# Mutating an antibody Fv against a fructose phosphotransferase

The target was protein-N(pi)-phosphohistidine--D-fructose phosphotransferase from Enterobacterales, possibly a single domain of it.

Target sequence: MDFNIVAVTACVSGVAHTYMAAERLEKVGHHEKWHLKVETQGALGVENRITAEDIARAEVVLLVTDIEIDDPHRFRGLRTIKTSIKSFLLQPQQIVEAVKSIMKKPVVYVELP

Starting Fv, with VH and VL each numbered sequentially: VH: QVQLQHSGGGLEQPGGSLRISCAASGFTSSNYWVSWVRQAPGKGLQWVSTINQRGGTKHYADSVRGRFTVSRDTSKNMVYLQMNSLRVEDTALYYCVKDEGNDAFWGQGTLVTVSS VL: DIQMTQSPATLSVSPGETVTLSCRASQSVLFWLAWYRHKAGQAPMILVSGANRLASGAPARFSGSGYGTEFTLTITSLQSEDFAVYYCLQEYDDLFTFGQGTKVEVK

This is the structural model for those sequences.
């Protein structure tokens, strides 16, 4: 399915894991045919910032993070799936299953184990 | 403040019909799903039906499929359950449930009694 | 249909105790599991959604965990209003199903 998805990656140090998660998300999104935009909040600052226009089109927010992100309230009202970077890198299919299942649900915030 | 108001309950004979309704107050948005859940005397909770925010998706428990119809009027924040071909086993306290995803708000229920 | 089995059926405990209630699904429901508390004479109250997210009106002494087929609800420092029946509800498929309930009663 062609889902419109925005994602944020962020980790404590803001170094390799933030960018590894972003790269893996892009690969997953390409395979799944998602219309995906990934913002990174790392040592280089905020890159590829998700805009209000991106949010207006988005159907799901993916928070692949180990820390609180900047300006989380901008995603209020969107279906949200949160997972840690470690969990995502170890089991990327878990987030794919979650995306598919959440599309038929009300607006909800869920956190993967 | 969220409040859910039930109406339309009562006594009916087997084979009869009733329409029960639920009105939500304290919101300006209709962007929520509604479920009907019932509890027969001495029994647990049983899901009956769900309708999505626009009324385009409806689901029914097997025990009521073909007999009950859920509908909503989003302009009035009203949800209805039309119960046809009533059976004695439909006797229960019927709750409407406003499902906001991570929260759910229940009315106090309306009693439907089906007996000869 | 996805069947939800709760255990134990009845639990007798004293105020202030910590208790754990279990819910097992007949097939995976991912994280689509909610917990409810139902006190006699009142409408049910949601405690947990999404297996592990505390509902906005639920007391902090409640917590949920689980994924797939096995789920738990933990109540720390049990209060007088917690003597009630607890239900799990799966919301994974189009045919939502409640467990049969666990009654928590005073010892």
């Amino acid at each position: 399915m062609d889902f419109n998805i925005v994602a944020v990656t962020a980790c404590v140090s803001g170094v390799a894991h933030t960018y590894m998660a972003a790269e893996r998300l892009e690969k997953v999104g390409h395979h799944e045919k998602w219309h995906l935009k990934v913002e990174t909040q790392g040592a280089l600052g905020v890159e590829n910032r998700i805009t209000a226009e991106d949010i207006a089109r988005a159907e799901v927010v993916l928070l692949v993070t180990d820390i609180e992100i900047d300006d989380p309230h901008r995603f209020r009202g969107l279906r949200t799936i949160k997972t840690s970077i470690k969990s995502f890198l170890l089991q990327p299919q878990q987030i794919v299953e979650a995306v598919k299942s959440i599309m038929k649900k009300p607006v909800v915030y869920v956190e993967l184990p | 403040q969220v409040q859910l108001q039930h109406s339309g309950g009562g006594l009916e004979q087997p084979g009869g019909s009733l329409r029960i309704s639920c009105a939500a107050s304290g919101f300006t948005s209709s962007n929520y799903w509604v479920s009907w859940v019932r509890q027969a005397p001495g029994k647990g909770l049983q899901w009956v039906s769900t309708i999505n925010q626009r009324g385009g998706t409806k689901h029914y428990a097997d025990s009521v499929r073909g007999r009950f119809t859920v509908s909503r009027d989003t302009s009035k924040n009203m949800v209805y359950l039309q119960m046809n071909s009533l059976r004695v086993e439909d006797t229960a306290l019927y709750y409407c449930v406003k499902d906001e995803g991570n929260d759910a708000f229940w009315g106090q229920g309306t009693l439907v009694t089906v007996s000869s | 249909d996805i069947q939800m089995t709760q255990s134990p059926a009845t639990l007798s405990v004293s105020p202030g105790e910590t208790v754990t209630l279990s819910c097992r699904a007949s097939q995976s429901v991912l994280f689509w599991l909610a917990w409810y508390r139902h006190k006699a004479g009142q409408a049910p109250m949601i405690l947990v959604s999404g297996a592990n997210r505390l509902a906005s009106g639920a007391p902090a002494r409640f917590s949920g965990s689980g994924y797939g087929t096995e789920f738990t609800l933990t109540i720390t420092s049990l209060q007088s209003e917690d003597f009630a029946v607890y239900y799990c509800l799966q919301e994974y498929d189009d045919l939502f199903t409640f467990g049969q309930g666990t009654k928590v009663e005073v010892k």

Every structure and outcome below was computed, and none was confirmed by experiment.

Trial 1. Following VL E91Y, the Fv was predicted to bind more tightly than the starting design. The glutamate in CDR-L3 had made a backbone hydrogen bond to target K105, and tyrosine kept that bond while also lying against the lysine, whose long hydrocarbon stem can suit an aromatic ring. Nearby, VL W32 gained contact with target V110, and VL D93 formed a salt bridge with target K104. The variant became the running best.

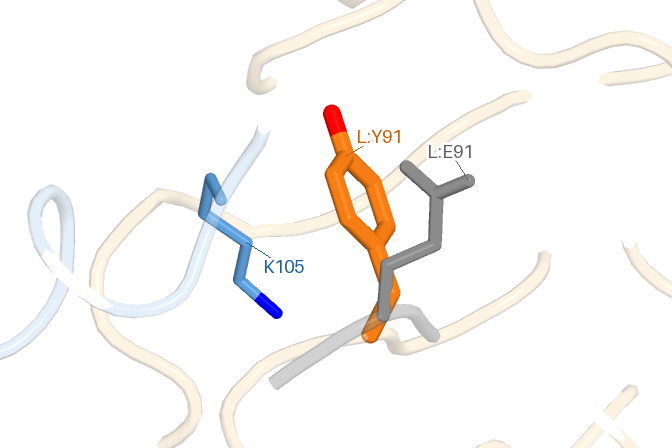
VL E91Y beside target K105, with the old side chain in gray, the new one in orange and target residues in blue. Dashes in these pictures mark polar contacts in a single prediction; the text goes by what most predictions agree on, which may be fewer bonds.

Trial 2. Three changes were made together, VH N102W + VL Y91W + VL F96Q, and the predicted outcome was a steep decline. The variant could not be placed reliably on the target. VH N102 had rested against target Y109 and hydrogen-bonded to its backbone, while VL Y91 had held target K105 and VL F96 had only grazed it. Losing the asparagine's bond was a plausible cause, but no mutation was isolated.

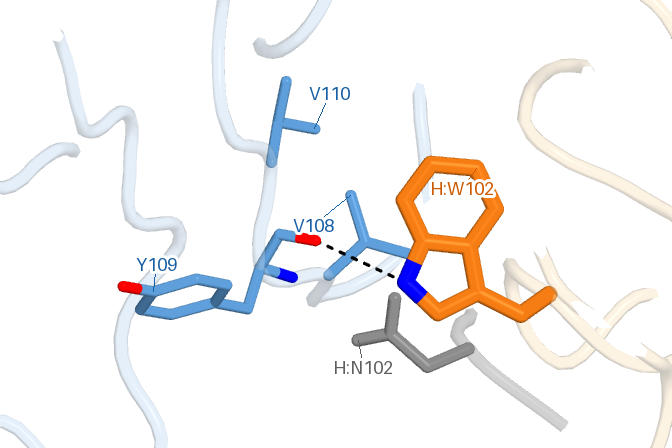
VH N102W with target V108, Y109 and V110.

Trial 3. Set against the running best, the VL L30M variant was predicted to bind about the same. Leucine in CDR-L1 had leaned on target E97, and the longer, more flexible methionine also reached A98 on the same helix. The extra contact brought no evident benefit, so leucine stayed.

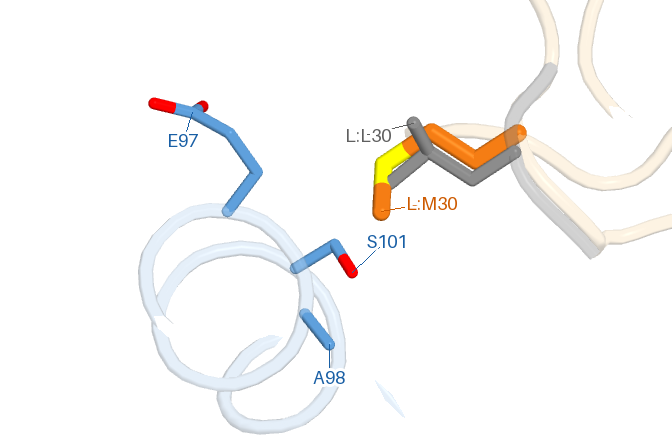
VL L30M with target E97, A98 and S101.

Trial 4. In a word, the prediction for VH G101H was worse, and by a wide margin. This CDR-H3 glycine had just brushed target P106, V107 and V108, and with histidine no dependable complex emerged. Glycine takes little room and permits backbone angles that other residues resist, so histidine may have crowded the target or distorted the loop carrying VH N102.

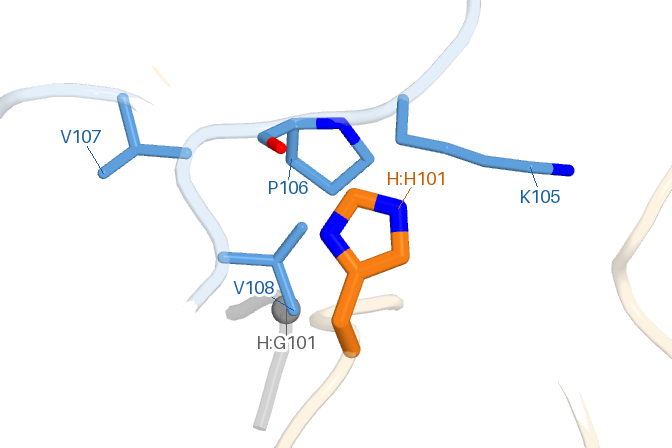
VH G101H laid onto the earlier design's pose, with target K105, P106, V107 and V108.

Trial 5. On this prediction, VL N52S made binding much weaker. The CDR-L2 asparagine had hydrogen-bonded to the backbone of target E111, whereas the serine variant had no well-defined binding position. Serine can form hydrogen bonds too, but it is shorter and probably could not span the gap to the target strand.

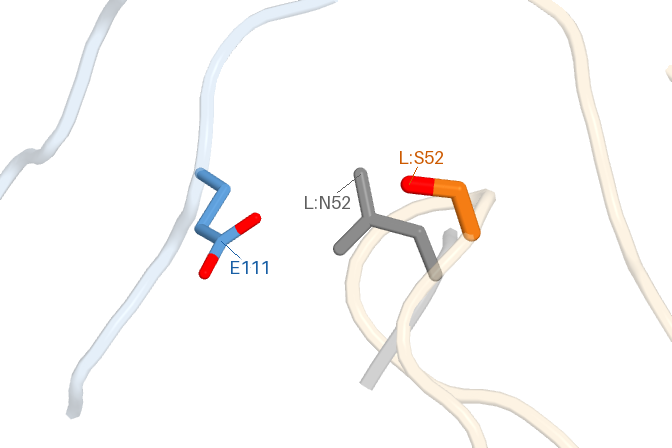
VL N52S with target E111.

Trial 6. Following VH G101P + VL L30R + VL Y92R, the Fv was expected to bind far less tightly, and its placement became uncertain. Arginine at VL 30 might have paired with target E97, but the variant also replaced VL Y92, whose backbone had bonded to target K105, and put rigid proline in place of the glycine beside target P106 to V108. Trial 4 made the proline a suspect, though either arginine could have contributed.

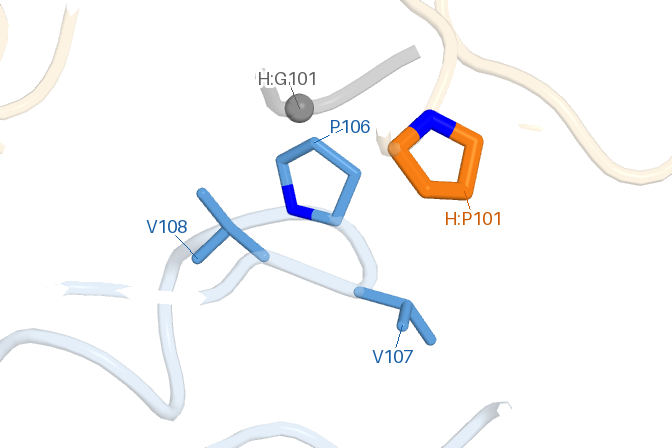
VH G101P laid onto the earlier design's pose, with target P106, V107 and V108.

Trial 7. A single change was made, VH N31D, and the predicted outcome was an improvement. Neither asparagine nor aspartate at this CDR-H1 position touched the target consistently, so the contacts did not explain the gain. A longer-range attraction to target K104 and K105 was conceivable, but only a guess. The mutation joined VL Y91 in the running best.

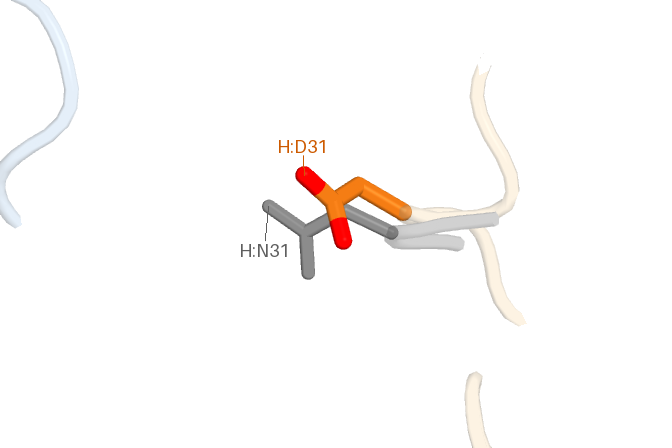
VH N31D, with no target residue close enough to be drawn.

Trial 8. Compared with the running best, VH N102L + VL R53T + VL F96E was predicted to bind far more weakly, with no trustworthy arrangement of the complex. Both VH N102 and VL R53 had lain against target Y109. Leucine lacks asparagine's hydrogen-bonding amide and threonine lacks arginine's reach, so the hold on that tyrosine may have suffered from both sides. The new charge at VL 96, near target K105, could not be judged separately.

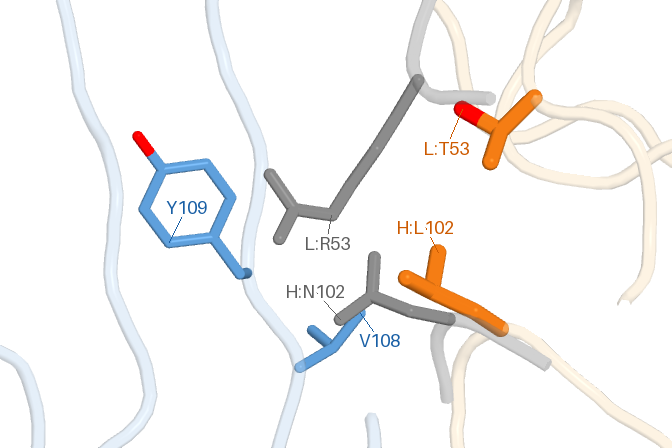
VH N102L and VL R53T with target V108 and Y109.

Trial 9. The short verdict on VL Y92L + VL D93T + VL F96W was much worse predicted binding. VL Y92 had only skimmed target S101 and K105 in the running best, and leucine made a backbone hydrogen bond to K105. However, threonine gave up the salt bridge from VL D93 to target K104, and tryptophan lost the faint touch of VL F96 on target K105. The Fv also shifted, and VH W33 no longer pressed against that lysine. Remodelling CDR-L3 seemed to have unsettled both chains.

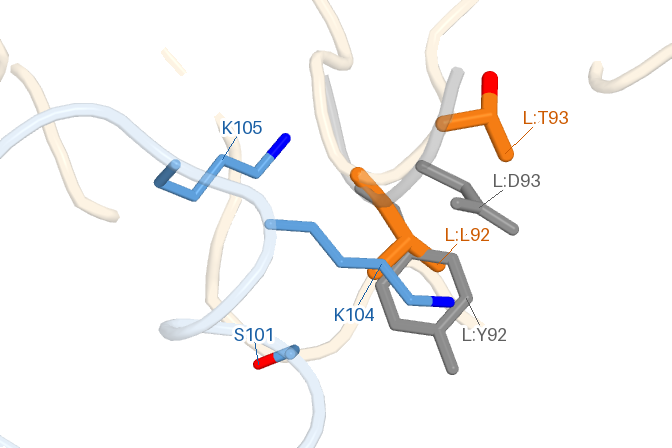
VL Y92L and VL D93T with target S101, K104 and K105.

Trial 10. By this prediction, VH N102D made binding much weaker, leaving the Fv without a reliable position on the target. Aspartate has nearly the shape of asparagine, but it is charged and cannot donate a hydrogen bond from its side chain. This suggested that the bond to the backbone of target Y109 needed the neutral amide, which the tryptophan and leucine tried earlier also lacked.

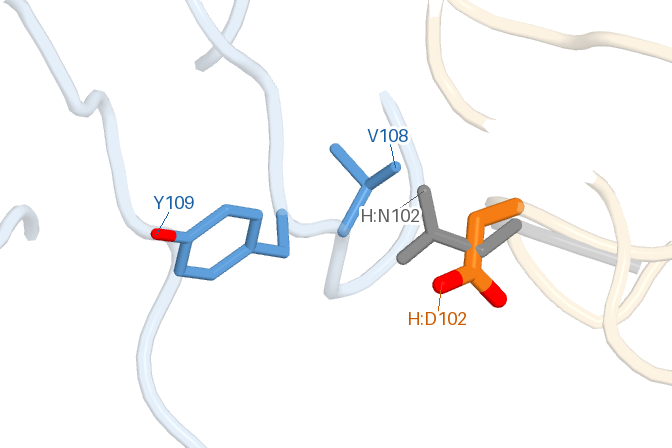
VH N102D laid onto the earlier design's pose, with target V108 and Y109.

Trial 11. Following VH G101L + VL W32L + VL F96I, the Fv was predicted to bind far less tightly, and no convincing complex formed. VL W32 had hydrogen-bonded to target S101 and nestled among I102, K105, V108 and V110, bridging helix and strand. Leucine offers neither that broad surface nor the ring's hydrogen-bond donor. Still, the variant also replaced the sensitive VH glycine and the lightly engaged VL F96, so the tryptophan's share was unknown.

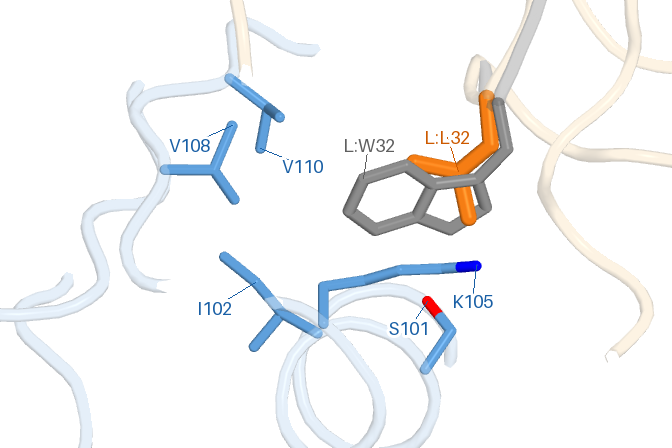
VL W32L laid onto the earlier design's pose, with target S101, I102, K105, V108 and V110.

Trial 12. The Fv received VH N102W + VL Y91W + VL Y92E, and the computed outcome was a sharp decline. The model could not settle on how it bound. Both VL tyrosines had sat by target K105, and a glutamate offered near that lysine did not rescue the combination. As in trial 2, losing the amide that bonded to target Y109 could have been enough, leaving the VL mutations hard to judge.

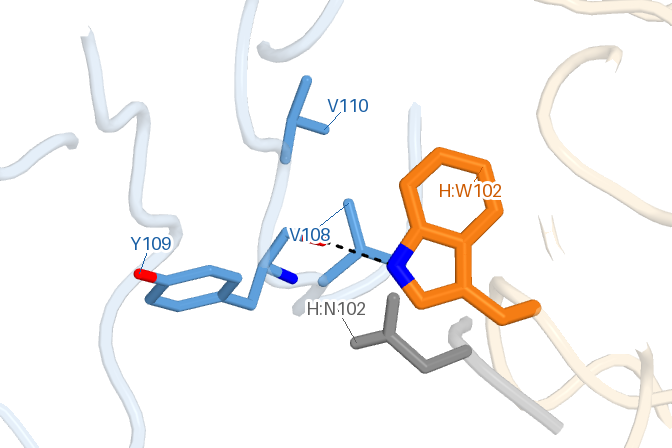
VH N102W with target V108, Y109 and V110.

Trial 13. Against the running best, VH D99S + VH G101I + VL F96L was predicted to be a far weaker binder, and its docking was unresolved. The original residues had made only glancing contacts: VH D99 with target P106, VH G101 with target P106 to V108, and VL F96 with target K105. Branched isoleucine may have denied CDR-H3 the room or flexibility of glycine, consistent with histidine, proline and leucine there, though only histidine was tested alone.

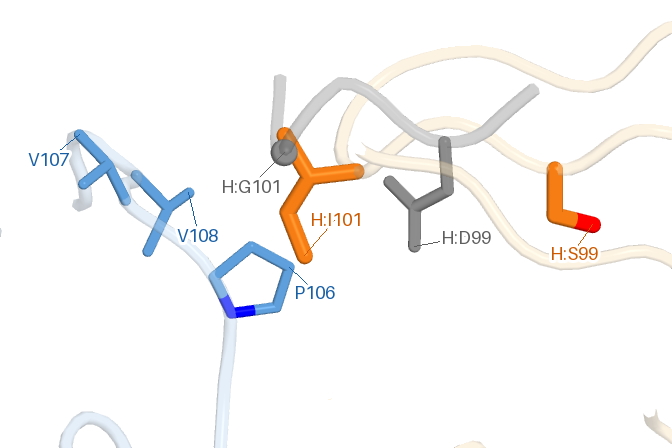
VH G101I and VH D99S with target P106, V107 and V108.

Trial 14. Summed up in a word, the prediction for VL Y91L was neutral. Leucine kept the backbone hydrogen bond to target K105 but no longer lay against it. The contact of VL W32 with target V110 and the salt bridge from VL D93 to target K104 disappeared as well. These had all arrived in trial 1, so that gain may have owed more to replacing glutamate with an uncharged, largely hydrophobic residue than to any particular contact. Tyrosine was retained.

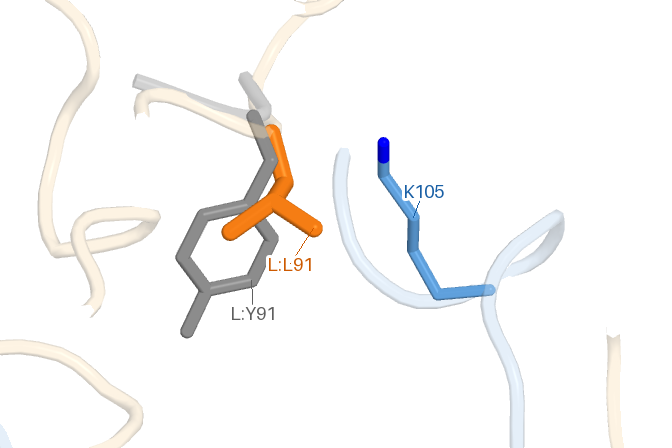
VL Y91L with target K105.

Trial 15. On this prediction, VL F31V + VL R53Y + VL Y91W made binding stronger. Valine at VL 31 gave up phenylalanine's contact with target A98 but stayed against the hydrophobic V110 and L112. Tyrosine replaced arginine against target Y109, putting one aromatic ring beside another, and tryptophan preserved both the backbone bond and the packing with target K105. With no new residues contacted, a better fit was a possible explanation, but no single mutation could be credited. All three entered the running best, which also suggested that VL Y91W alone had not caused the declines in trials 2 and 12.

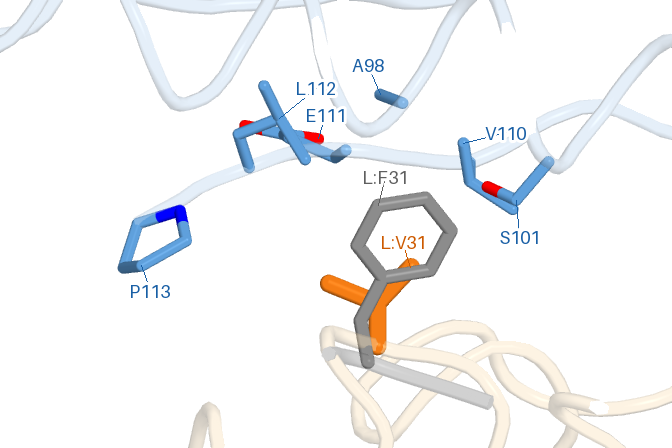
VL F31V with target A98, S101, V110, E111, L112 and P113.

Trial 16. Following VH W33Y, the Fv was expected to bind about as tightly as the running best. Like tryptophan, tyrosine in CDR-H1 covered target K105 and P106, and it added a hydrogen bond to the backbone of target K104. VH D31 also came into contact with target P106. An exposed hydrogen bond often just replaces one to water, which might explain the lack of gain. Tryptophan stayed.

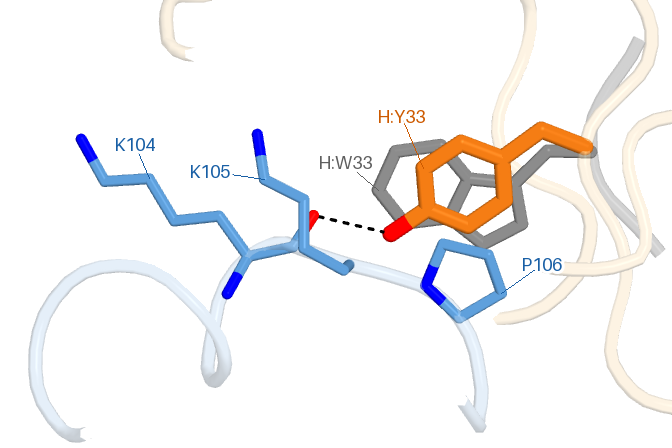
VH W33Y with target K104, K105 and P106.

Trial 17. The changes were VH D99T + VL L30F + VL G50L, and the predicted outcome was a large decline. Threonine, like aspartate, hardly touched target P106. Phenylalanine extended the contact of VL 30 from target E97 to A98 and L112, while leucine pressed on target V108 and V110 where glycine had only grazed V110. VL W91 gained target P106, but VL V31 lost target V110 and L112, and VL Y53 lost target Y109. The added bulk seemed to have displaced well-placed neighbours, though the mutations were not separated.

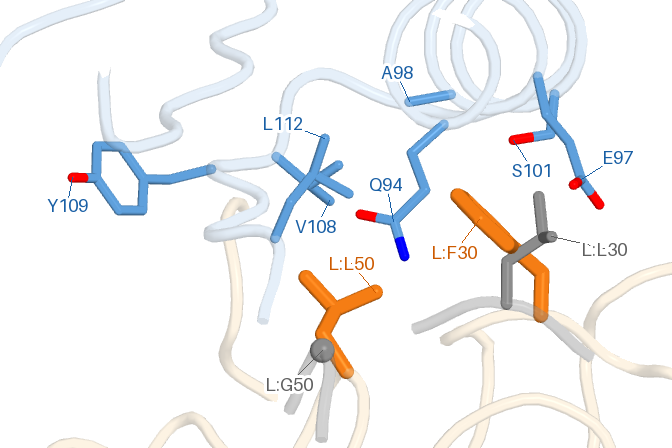
VL L30F and VL G50L with target Q94, E97, A98, S101, V108, Y109 and L112.

The best design overall came from trial 15 and was predicted to bind far better than the start, with a confidently modelled interface. It carried VH N31D + VL F31V + VL R53Y + VL E91W.

Final Fv: VH: QVQLQHSGGGLEQPGGSLRISCAASGFTSSDYWVSWVRQAPGKGLQWVSTINQRGGTKHYADSVRGRFTVSRDTSKNMVYLQMNSLRVEDTALYYCVKDEGNDAFWGQGTLVTVSS VL: DIQMTQSPATLSVSPGETVTLSCRASQSVLVWLAWYRHKAGQAPMILVSGANYLASGAPARFSGSGYGTEFTLTITSLQSEDFAVYYCLQWYDDLFTFGQGTKVEVK

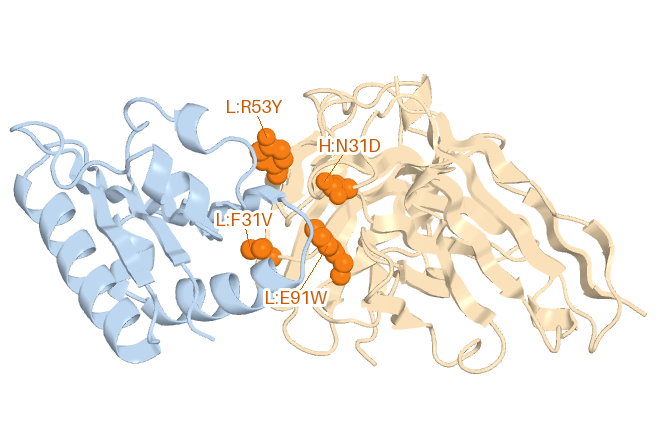
The whole final complex, with the target in pale blue, the Fv in pale orange and the side chains that differ from the start as orange spheres.

The predictions favored a binder that gripped the target's C-terminal helix, loop and strand together. The clearest needs were asparagines at VH 102 and VL 52, bonding to the backbone of target Y109 and E111, and glycine at VH 101. VL W32 bridged target S101 and the hydrophobic residues around it, although it was never mutated alone. Around target K105, the predictions favored an aromatic residue at VH 33 and tyrosine, leucine or tryptophan over glutamate at VL 91, with the backbones of VL 91 and 92 bonding to the lysine. VL V31 against target V110 and L112 and VL Y53 against target Y109 were favored as a set with VL W91, and VH D31 helped for reasons the contacts left open. At the edge, leucine or methionine at VL 30 suited target E97, and the unmutated framework residue VL Y67 rested on target Q94 and P113.

The predictions argued against altering either anchoring asparagine, even conservatively, or giving VH 101 a side chain. Less directly, they disfavored remodelling VL 92, 93 and 96 together or adding bulk at both VL 30 and VL 50. Extra contacts alone did not reliably improve predicted binding, least of all when they came at the expense of existing ones.